# Designing a minibinder for a Succinivibrionaceae PilZ domain-containing protein

The starting design is a helical minibinder of 91 residues that lies against its target, a PilZ domain-containing protein from Succinivibrionaceae, mainly through helices 3 and 4.

Target sequence: MSGNKERRTFIRVELPIECRVILKGSVYDAKCLDLSATGMSLLLKNGSLAVGDSIQVISDDADDMPHIDAQAKVVRVIDPRSCKYGIKFEE

Starting binder sequence: QLPRYARAVEFFRERLERNRGSLSRSELRRIYREASEILAREVPRPDRKAGKANLLWNAFKAGMPAEDIDEVLREVFGEESYEEEEEAAQQ

Structure prediction before any mutation:
């Protein structure tokens, strides 16, 4: 049966940069923690997210850092006490 | 002062700009790999994080498939880049 490789994991690269999360028109402050080919981990500084939320992530302007602007879906709550989430880029 | 990784990122961005998105999948992968190899040769291992993130993001925005991005990361940086393995996910 094809499809045995459903649990592919991707290399994560540390990316400690400030960003904003937009959910349903509201803007929340956040910090990107790492980046992979499919998504990122982020820390939300205010508010909260739920699995299934569709968000936009926009990095703050900073020299020497990538300018991220991406649509994503929250796929995991890594630590609700510290508001840490895993998101997956869409497209 | 330019970041230590600037040459690698400039190499990749210049190739992307020159072709304006007309690169094939295999050409994109080759150029991303070449840029990653420049980073590995010119930037000491502890200082590569921002460069790896910049290259990864540019490859993603250029439309490179996630599998190809991850393959290059593993091939060029595998010993220093690490994703939590299936063993941890299995418990």
């Amino acid at each position: 049966m094809s499809g045995n490789k459903e649990r592919r994991t991707f290399i994560r690269v540390e990316l400690p940069i400030e960003c904003r999360v937009i959910l349903k028109g509201s803007v929340y402050d956040a910090k990107c923690l790492d980046l992979s080919a499919t998504g990122m981990s982020l820390l939300l500084k205010n508010g909260s997210l739920a699995v299934g939320d569709s968000i936009q992530v926009i990095s703050d302007d900073a020299d020497d850092m990538p300018h991220i602007d991406a649509q994503a879906k929250v796929v995991r709550v890594i630590d609700p006490r510290s508001c840490k989430y895993g998101i997956k880029f869409e497209e | 002062q330019l970041p230590r990784y600037a040459r690698a990122v400039e190499f990749f961005r210049e190739r992307l700009e020159r072709n304006r998105g007309s690169l094939s999948r295999s050409e994109l992968r080759r150029i991303y790999r070449e840029a990653s190899e420049i980073l590995a040769r010119e930037v000491p291992r502890p200082d590569r994080k921002a460069g790896k993130a910049n290259l990864l993001w540019n490859a993603f925005k250029a439309g490179m498939p996630a599998e190809d991005i991850d393959e290059v990361l593993r091939e060029v940086f595998g010993e220093e880049s690490y994703e939590e393995e299936e063993e941890a996910a299995q418990q």

On binder helix 3, W57 rests among target L35, P66, I68, A70 and F89 and hydrogen-bonds to the backbone of target H67. Nearby, binder L56 meets target L35 and S36, F60 meets target F89, and K49 forms a salt bridge with target E14. Helix 4 follows the target's N-terminal loop: binder D70 pairs with target R8, D70 and R74 hydrogen-bond to the loop's backbone, and A66 and I69 lie against target A37. Binder P3 and Y5 reach target D64.

All structures here are computed, and every change in binding is a model's prediction rather than a measurement. Swaps always name binder residues, and each mutant is compared with the parent sequence, the best design up to that point.

## 1. A66→W + E83→L

With A66→W + E83→L introduced, the predicted affinity for the target falls sharply. The model cannot place this mutant reliably, so its contacts are unknown. In the parent sequence, A66 of helix 4 fits against target F10 and A37, while loop residue E83 has no lasting partner. Tryptophan may simply be too large for that space.

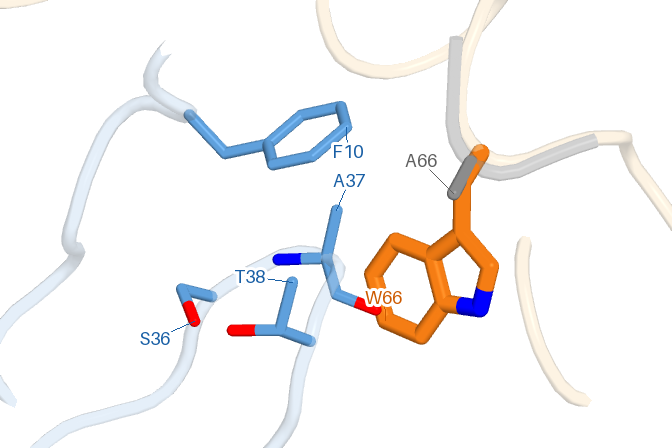
A66→W beside target F10, S36, A37 and T38, with the old side chain gray, the new one orange and target residues blue. Here and below, any dashes link polar atoms that lie close in one sampled model; only those that persist from model to model count as bonds in the text.

## 2. Y5→I + K52→R + A66→G + E86→R

With Y5→I + K52→R + A66→G + E86→R, the binder is predicted to hold the target less firmly. Isoleucine at position 5 loses the tyrosine's hydrogen bond to the backbone of target D64, and binder P3 also leaves that residue. Glycine at 66 only grazes target F10 and A37, and may weaken its helix too. R52 still meets target V13, and R86 stays off the interface. The losses at 5 and 66 are both plausible causes.

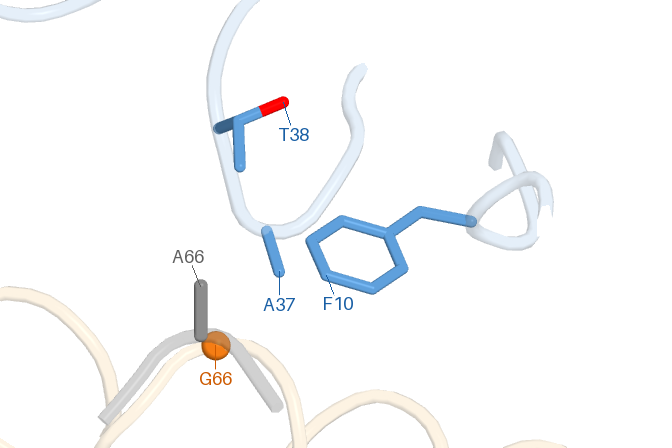
A66→G with target F10, A37 and T38.

## 3. Y5→F + A53→I

Y5→F + A53→I, when placed in the parent sequence, shifts predicted binding unfavorably. F5 stays against target D64 but, lacking a hydroxyl, loses the hydrogen bond. On helix 3, I53 reaches target P66 as well as L15, and the binder settles differently. It gains contacts with target R12, V13 and S36, but loses the salt bridge between its K49 and target E14. The added bulk at 53 may be what displaces it.

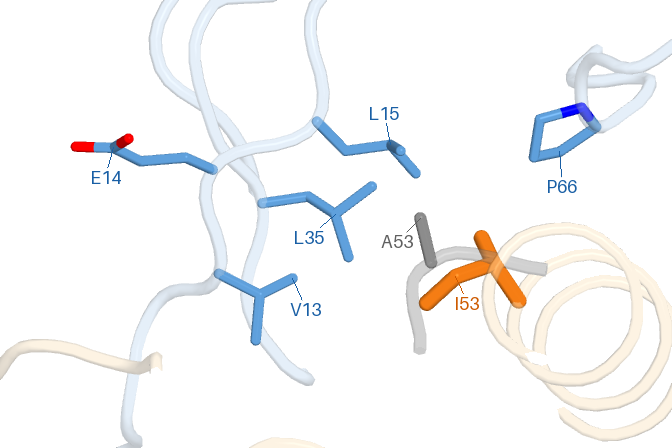
A53→I among target V13, E14, L15, L35 and P66.

## 4. K49→R + N54→H

Consider K49→R + N54→H, which tends to improve predicted binding. Both lie on helix 3. Arginine keeps the salt bridge to target E14, and histidine touches target M65 as well as P66, where asparagine reached only P66. The ring may cover this loop better, although the gain belongs to the pair and comes despite lost contacts with target L15, L35 and D64. This mutant becomes the parent sequence.

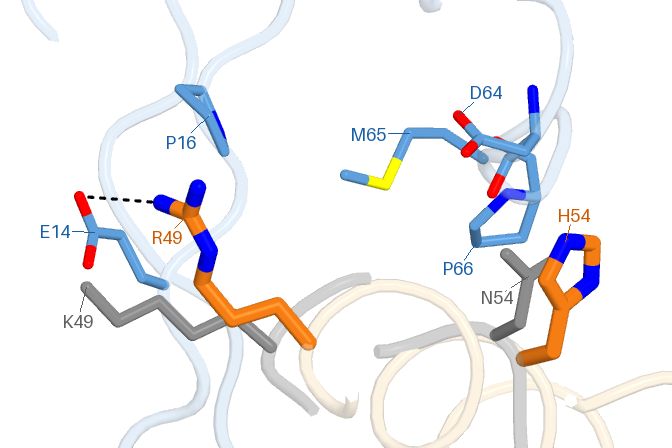
N54→H and K49→R with target E14, P16, D64, M65 and P66.

## 5. F60→H + D70→S

With F60→H + D70→S introduced, the computed affinity drops steeply. H60 still lies against target F89. S70 stays beside target F10 but loses the aspartate's hydrogen bond to the backbone of target I11. The binder moves, gaining a salt bridge from its E86 to target R12 and losing the hydrogen bond from its Y5 to target D64. Serine is probably too short to anchor helix 4, though H60 may share the cost.

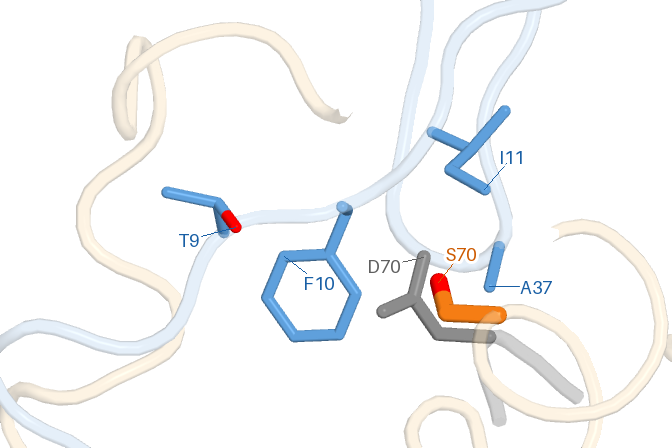
D70→S beside target T9, F10, I11 and A37.

## 6. H54→L + A66→T + L73→F + S81→D

With H54→L + A66→T + L73→F + S81→D, the modelled binder holds the target less firmly. It sits in a new position, with residue 54 trading target M65 and P66 for L15 and I68, and binder Y5 leaving target D64. On helix 4, T66 adds target T38 to its contact with A37, and F73 adds target V13 to I11. D81 has no stable partner. The larger helix 4 residues may force the rearrangement, but no one swap can be singled out.

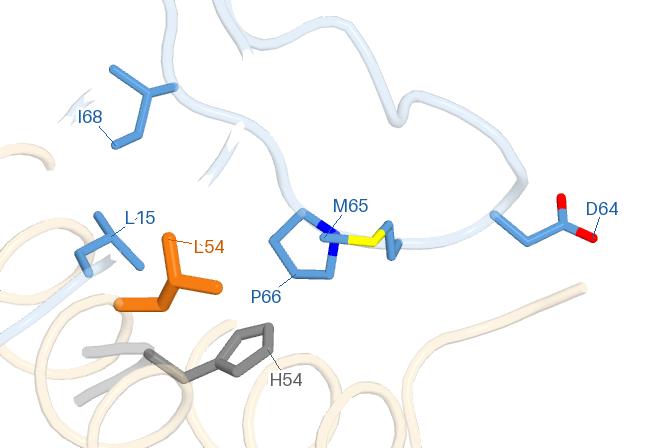
H54→L with target L15, D64, M65, P66 and I68.

## 7. L2→P + Y5→H + K52→I + E71→D

L2→P + Y5→H + K52→I + E71→D, when placed in the parent sequence, shifts predicted binding favorably. D71 on helix 4 forms a salt bridge with target R8 that the glutamate did not, and binder D70 now leans on that arginine too. I52 offers target V13 a fully hydrophobic neighbor in place of lysine. Either could account for the gain. H5 touches target D64 without the tyrosine's hydrogen bond, and P2 remains off the interface. All four swaps are carried forward.

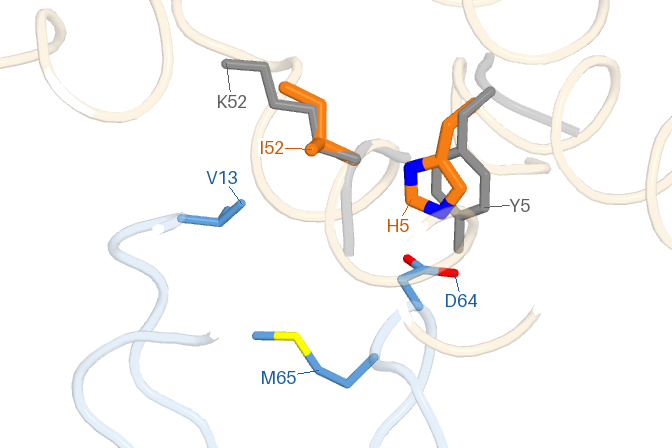
Y5→H and K52→I with target V13, D64 and M65.

## 8. R49→Y + F60→I + A66→L + L73→I

Consider R49→Y + F60→I + A66→L + L73→I, which tends to worsen predicted binding greatly. Y49 only brushes target V13 and E14 and loses the arginine's hydrogen bond to the E14 backbone. The others keep their partners: I60 meets target F89 and now A37, L66 meets target F10 and A37, and I73 meets target I11. These contacts do not explain so large a drop, though crowding around target A37 is a possibility.

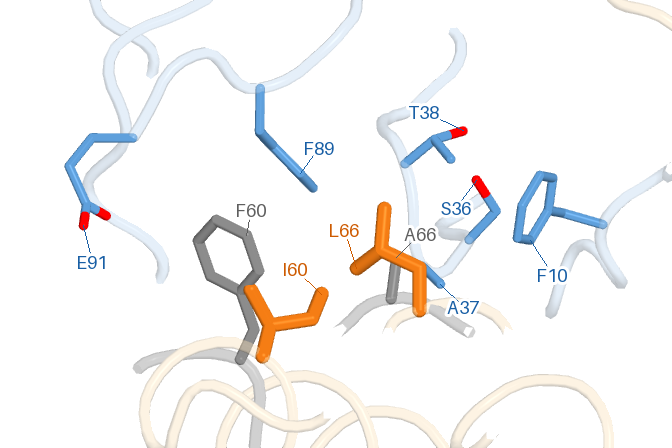
A66→L and F60→I with target F10, S36, A37, T38, F89 and E91.

## 9. R49→Y + K61→R

With R49→Y + K61→R introduced, the predicted affinity holds about steady. Tyrosine again gives up the hydrogen bond to target E14 and only skims the surface, while R61, like the lysine, hardly reaches target D69. Position 49 therefore seems tolerant, which points to the other swaps as the main trouble in mutant 8. The parent sequence is unchanged.

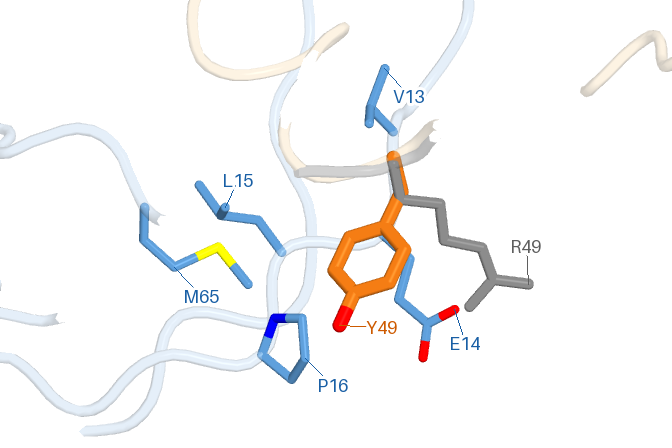
R49→Y near target V13, E14, L15, P16 and M65.

## 10. D70→L + R74→K

With D70→L + R74→K, the binder is expected to hold the target far less firmly. L70 touches target I11 but can make neither the hydrogen bond to its backbone nor the salt bridge to target R8. K74 touches target T9 without the arginine's backbone hydrogen bond, and binder D71 loses its salt bridge as well. Helix 4 is stripped of its polar links to the N-terminal loop, which probably explains the loss.

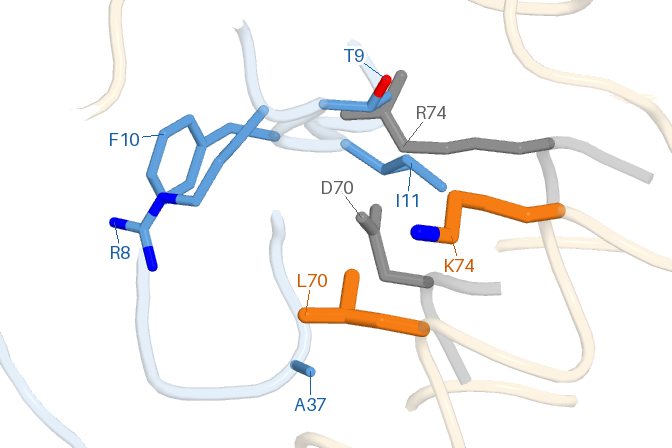
D70→L and R74→K along target R8, T9, F10, I11 and A37.

## 11. A50→V + F60→R

A50→V + F60→R, when placed in the parent sequence, moves predicted binding in a favorable direction. On helix 3, valine rests against target L15 and M65, where alanine hardly reached the surface. R60 keeps the contact with target F89 and adds a hydrogen bond to the backbone of target E90, suggesting that a long chain with a polar tip suits this site. Elsewhere, binder W57 trades target P66 for L35, and binder S81 forms a backbone-to-backbone hydrogen bond with target R12. Both swaps join the parent sequence and share the credit.

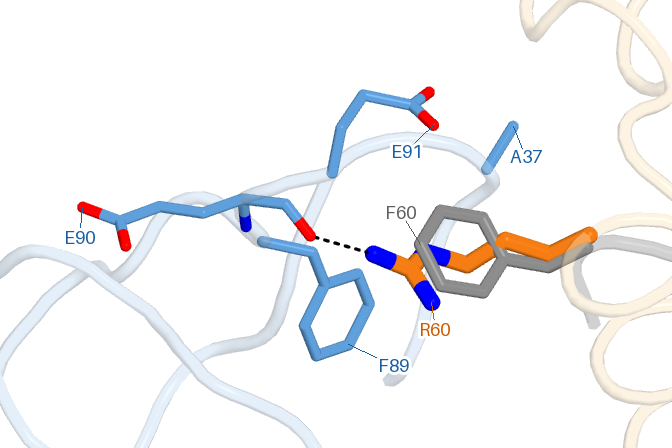
F60→R with target A37, F89, E90 and E91.

## 12. E67→D + Y82→F

Consider E67→D + Y82→F, which tends to leave predicted binding alone. D67 on helix 4 turns a simple contact with target R8 into a salt bridge, and loop residue F82 lies more closely against target I11 and R12. Binder S81, however, loses its hydrogen bond to target R12. The gains and the loss may cancel, and neither swap is kept.

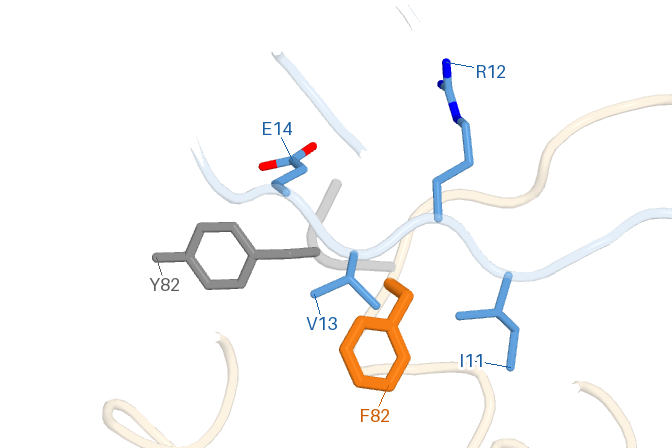
Y82→F beside target I11, R12, V13 and E14.

## 13. L56→T + E80→D

With L56→T + E80→D introduced, the modelled affinity falls. Leucine spans target L35, S36 and A37, whereas the shorter, more polar threonine only grazes the last two. Binder W57 also loses target L35, so the hydrophobic center of the interface appears to loosen. In the loop, D80 gives up a marginal contact and S81 loses its hydrogen bond to target R12, which may add to the cost.

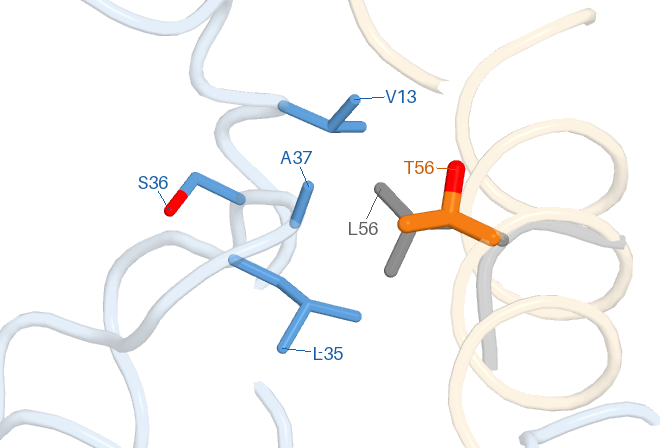
L56→T with target V13, L35, S36 and A37.

## 14. A53→Q + R74→L

With A53→Q + R74→L, the binder's predicted hold on the target weakens. Where alanine touched target P66, Q53 reaches target V13, L15 and L35 and hydrogen-bonds to the backbones of the first two. L74 keeps target I11 and removes a positive charge near target R8, but loses the hydrogen bond to the T9 backbone. Binder L56 also leaves target A37. Either the bulk at 53 or the lost bond at 74 could outweigh the new contacts.

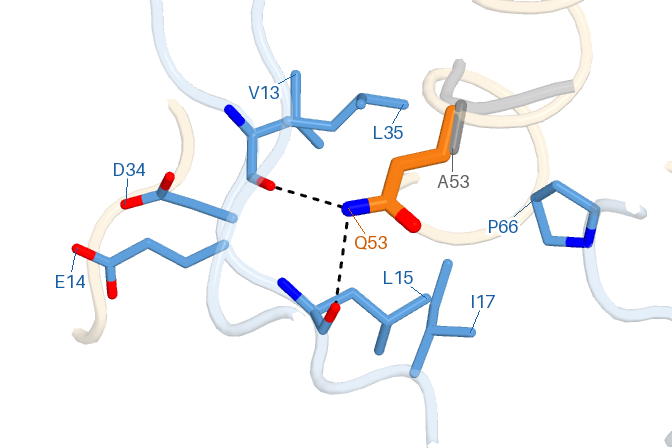
A53→Q among target V13, E14, L15, I17, D34, L35 and P66.

## 15. P3→S + H54→L

P3→S + H54→L, when placed in the parent sequence, leaves computed binding about where it was. S3 has only a faint contact with target D64. L54 still covers target M65 and P66 but loses the histidine's hydrogen bond to the D64 backbone. Binder H5 now hydrogen-bonds to target D64 and binder W57 regains target P66, perhaps in compensation. Leucine at 54 thus seems acceptable here, though the swaps are not kept.

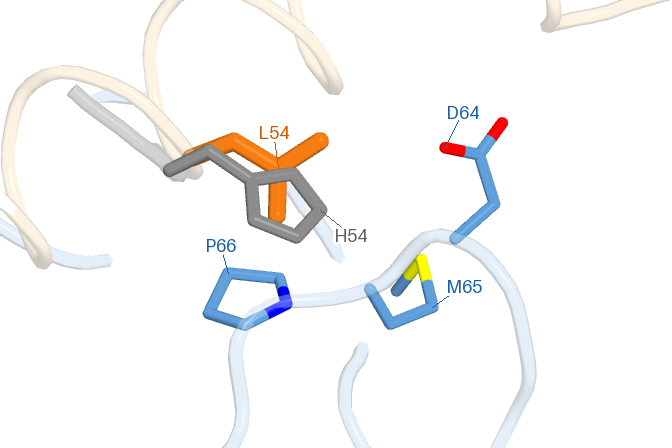
H54→L with target D64, M65 and P66.

## 16. L56→N + I69→S

Consider L56→N + I69→S, which tends to worsen predicted binding severely. The model finds no dependable placement for this mutant. In the parent sequence, L56 and I69 converge on target A37 from helices 3 and 4. Making both polar probably removes a hydrophobic patch and may also unsettle the binder's own fold.

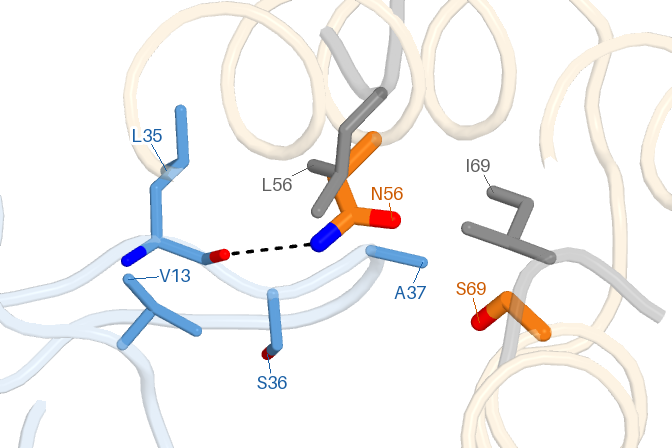
L56→N and I69→S with target V13, L35, S36 and A37.

## 17. H5→F + S22→R + S81→L + Y82→E

With H5→F + S22→R + S81→L + Y82→E introduced, the predicted affinity changes little. F5 lies more closely against target D64, and L81 exchanges the serine's backbone hydrogen bond with target R12 for a contact with target I11. R22 and E82 have no lasting partners. These peripheral positions appear forgiving, and the parent sequence stands.

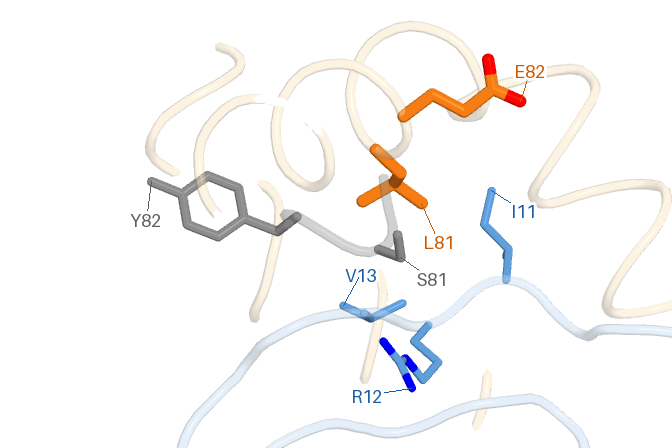
S81→L and Y82→E near target I11, R12 and V13, with the old binder laid onto the new pose.

## The final design

The best design is mutant 11, which carries L2→P + Y5→H + K49→R + A50→V + K52→I + N54→H + F60→R + E71→D. It is predicted to bind far better than the starting design, and its interface is modelled with confidence.

Final binder sequence: QPPRHARAVEFFRERLERNRGSLSRSELRRIYREASEILAREVPRPDRRVGIAHLLWNARKAGMPAEDIDDVLREVFGEESYEEEEEAAQQ

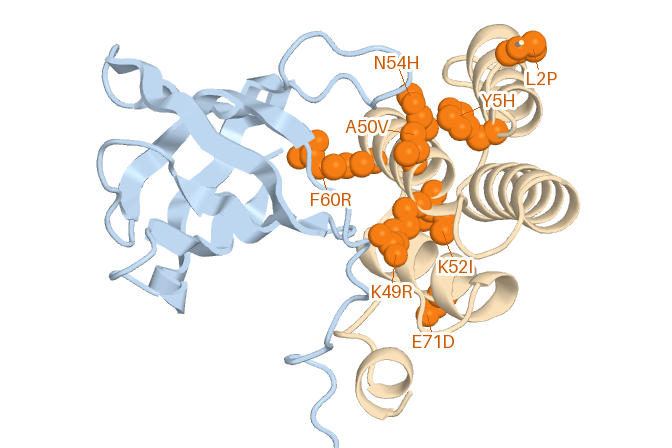
The whole final complex, with the target pale blue, the binder pale orange and side chains that differ from the start as orange spheres.

## What this target wants from a binder

The predictions favor a hydrophobic center, with binder L56 and I69 around target A37 and binder W57 among target L35, I68, A70 and F89. W57 is never varied, so its role is inferred from contacts alone. Around this center, the favored design has V50 against target L15 and M65, I52 against target V13, histidine (or leucine) at 54 over target M65 and P66, and R60 reaching past target F89 to the E90 backbone.

Along the target's N-terminal loop, the predictions favor polar anchors: binder D70 for target R8 and the I11 backbone, D71 for target R8, and R74 for the T9 backbone, with L73 resting on target I11. Binder positions 5, 49, 81 and 82 appear more flexible.

The changes to avoid are polar residues at binder 56 and 69, loss of D70 or R74, and replacement of the alanines at 53 and 66, where extra bulk fares poorly, as does glycine at 66. Every mutant with one of these changes is predicted to bind worse. Since swaps always come in groups, the role of any single position remains an inference.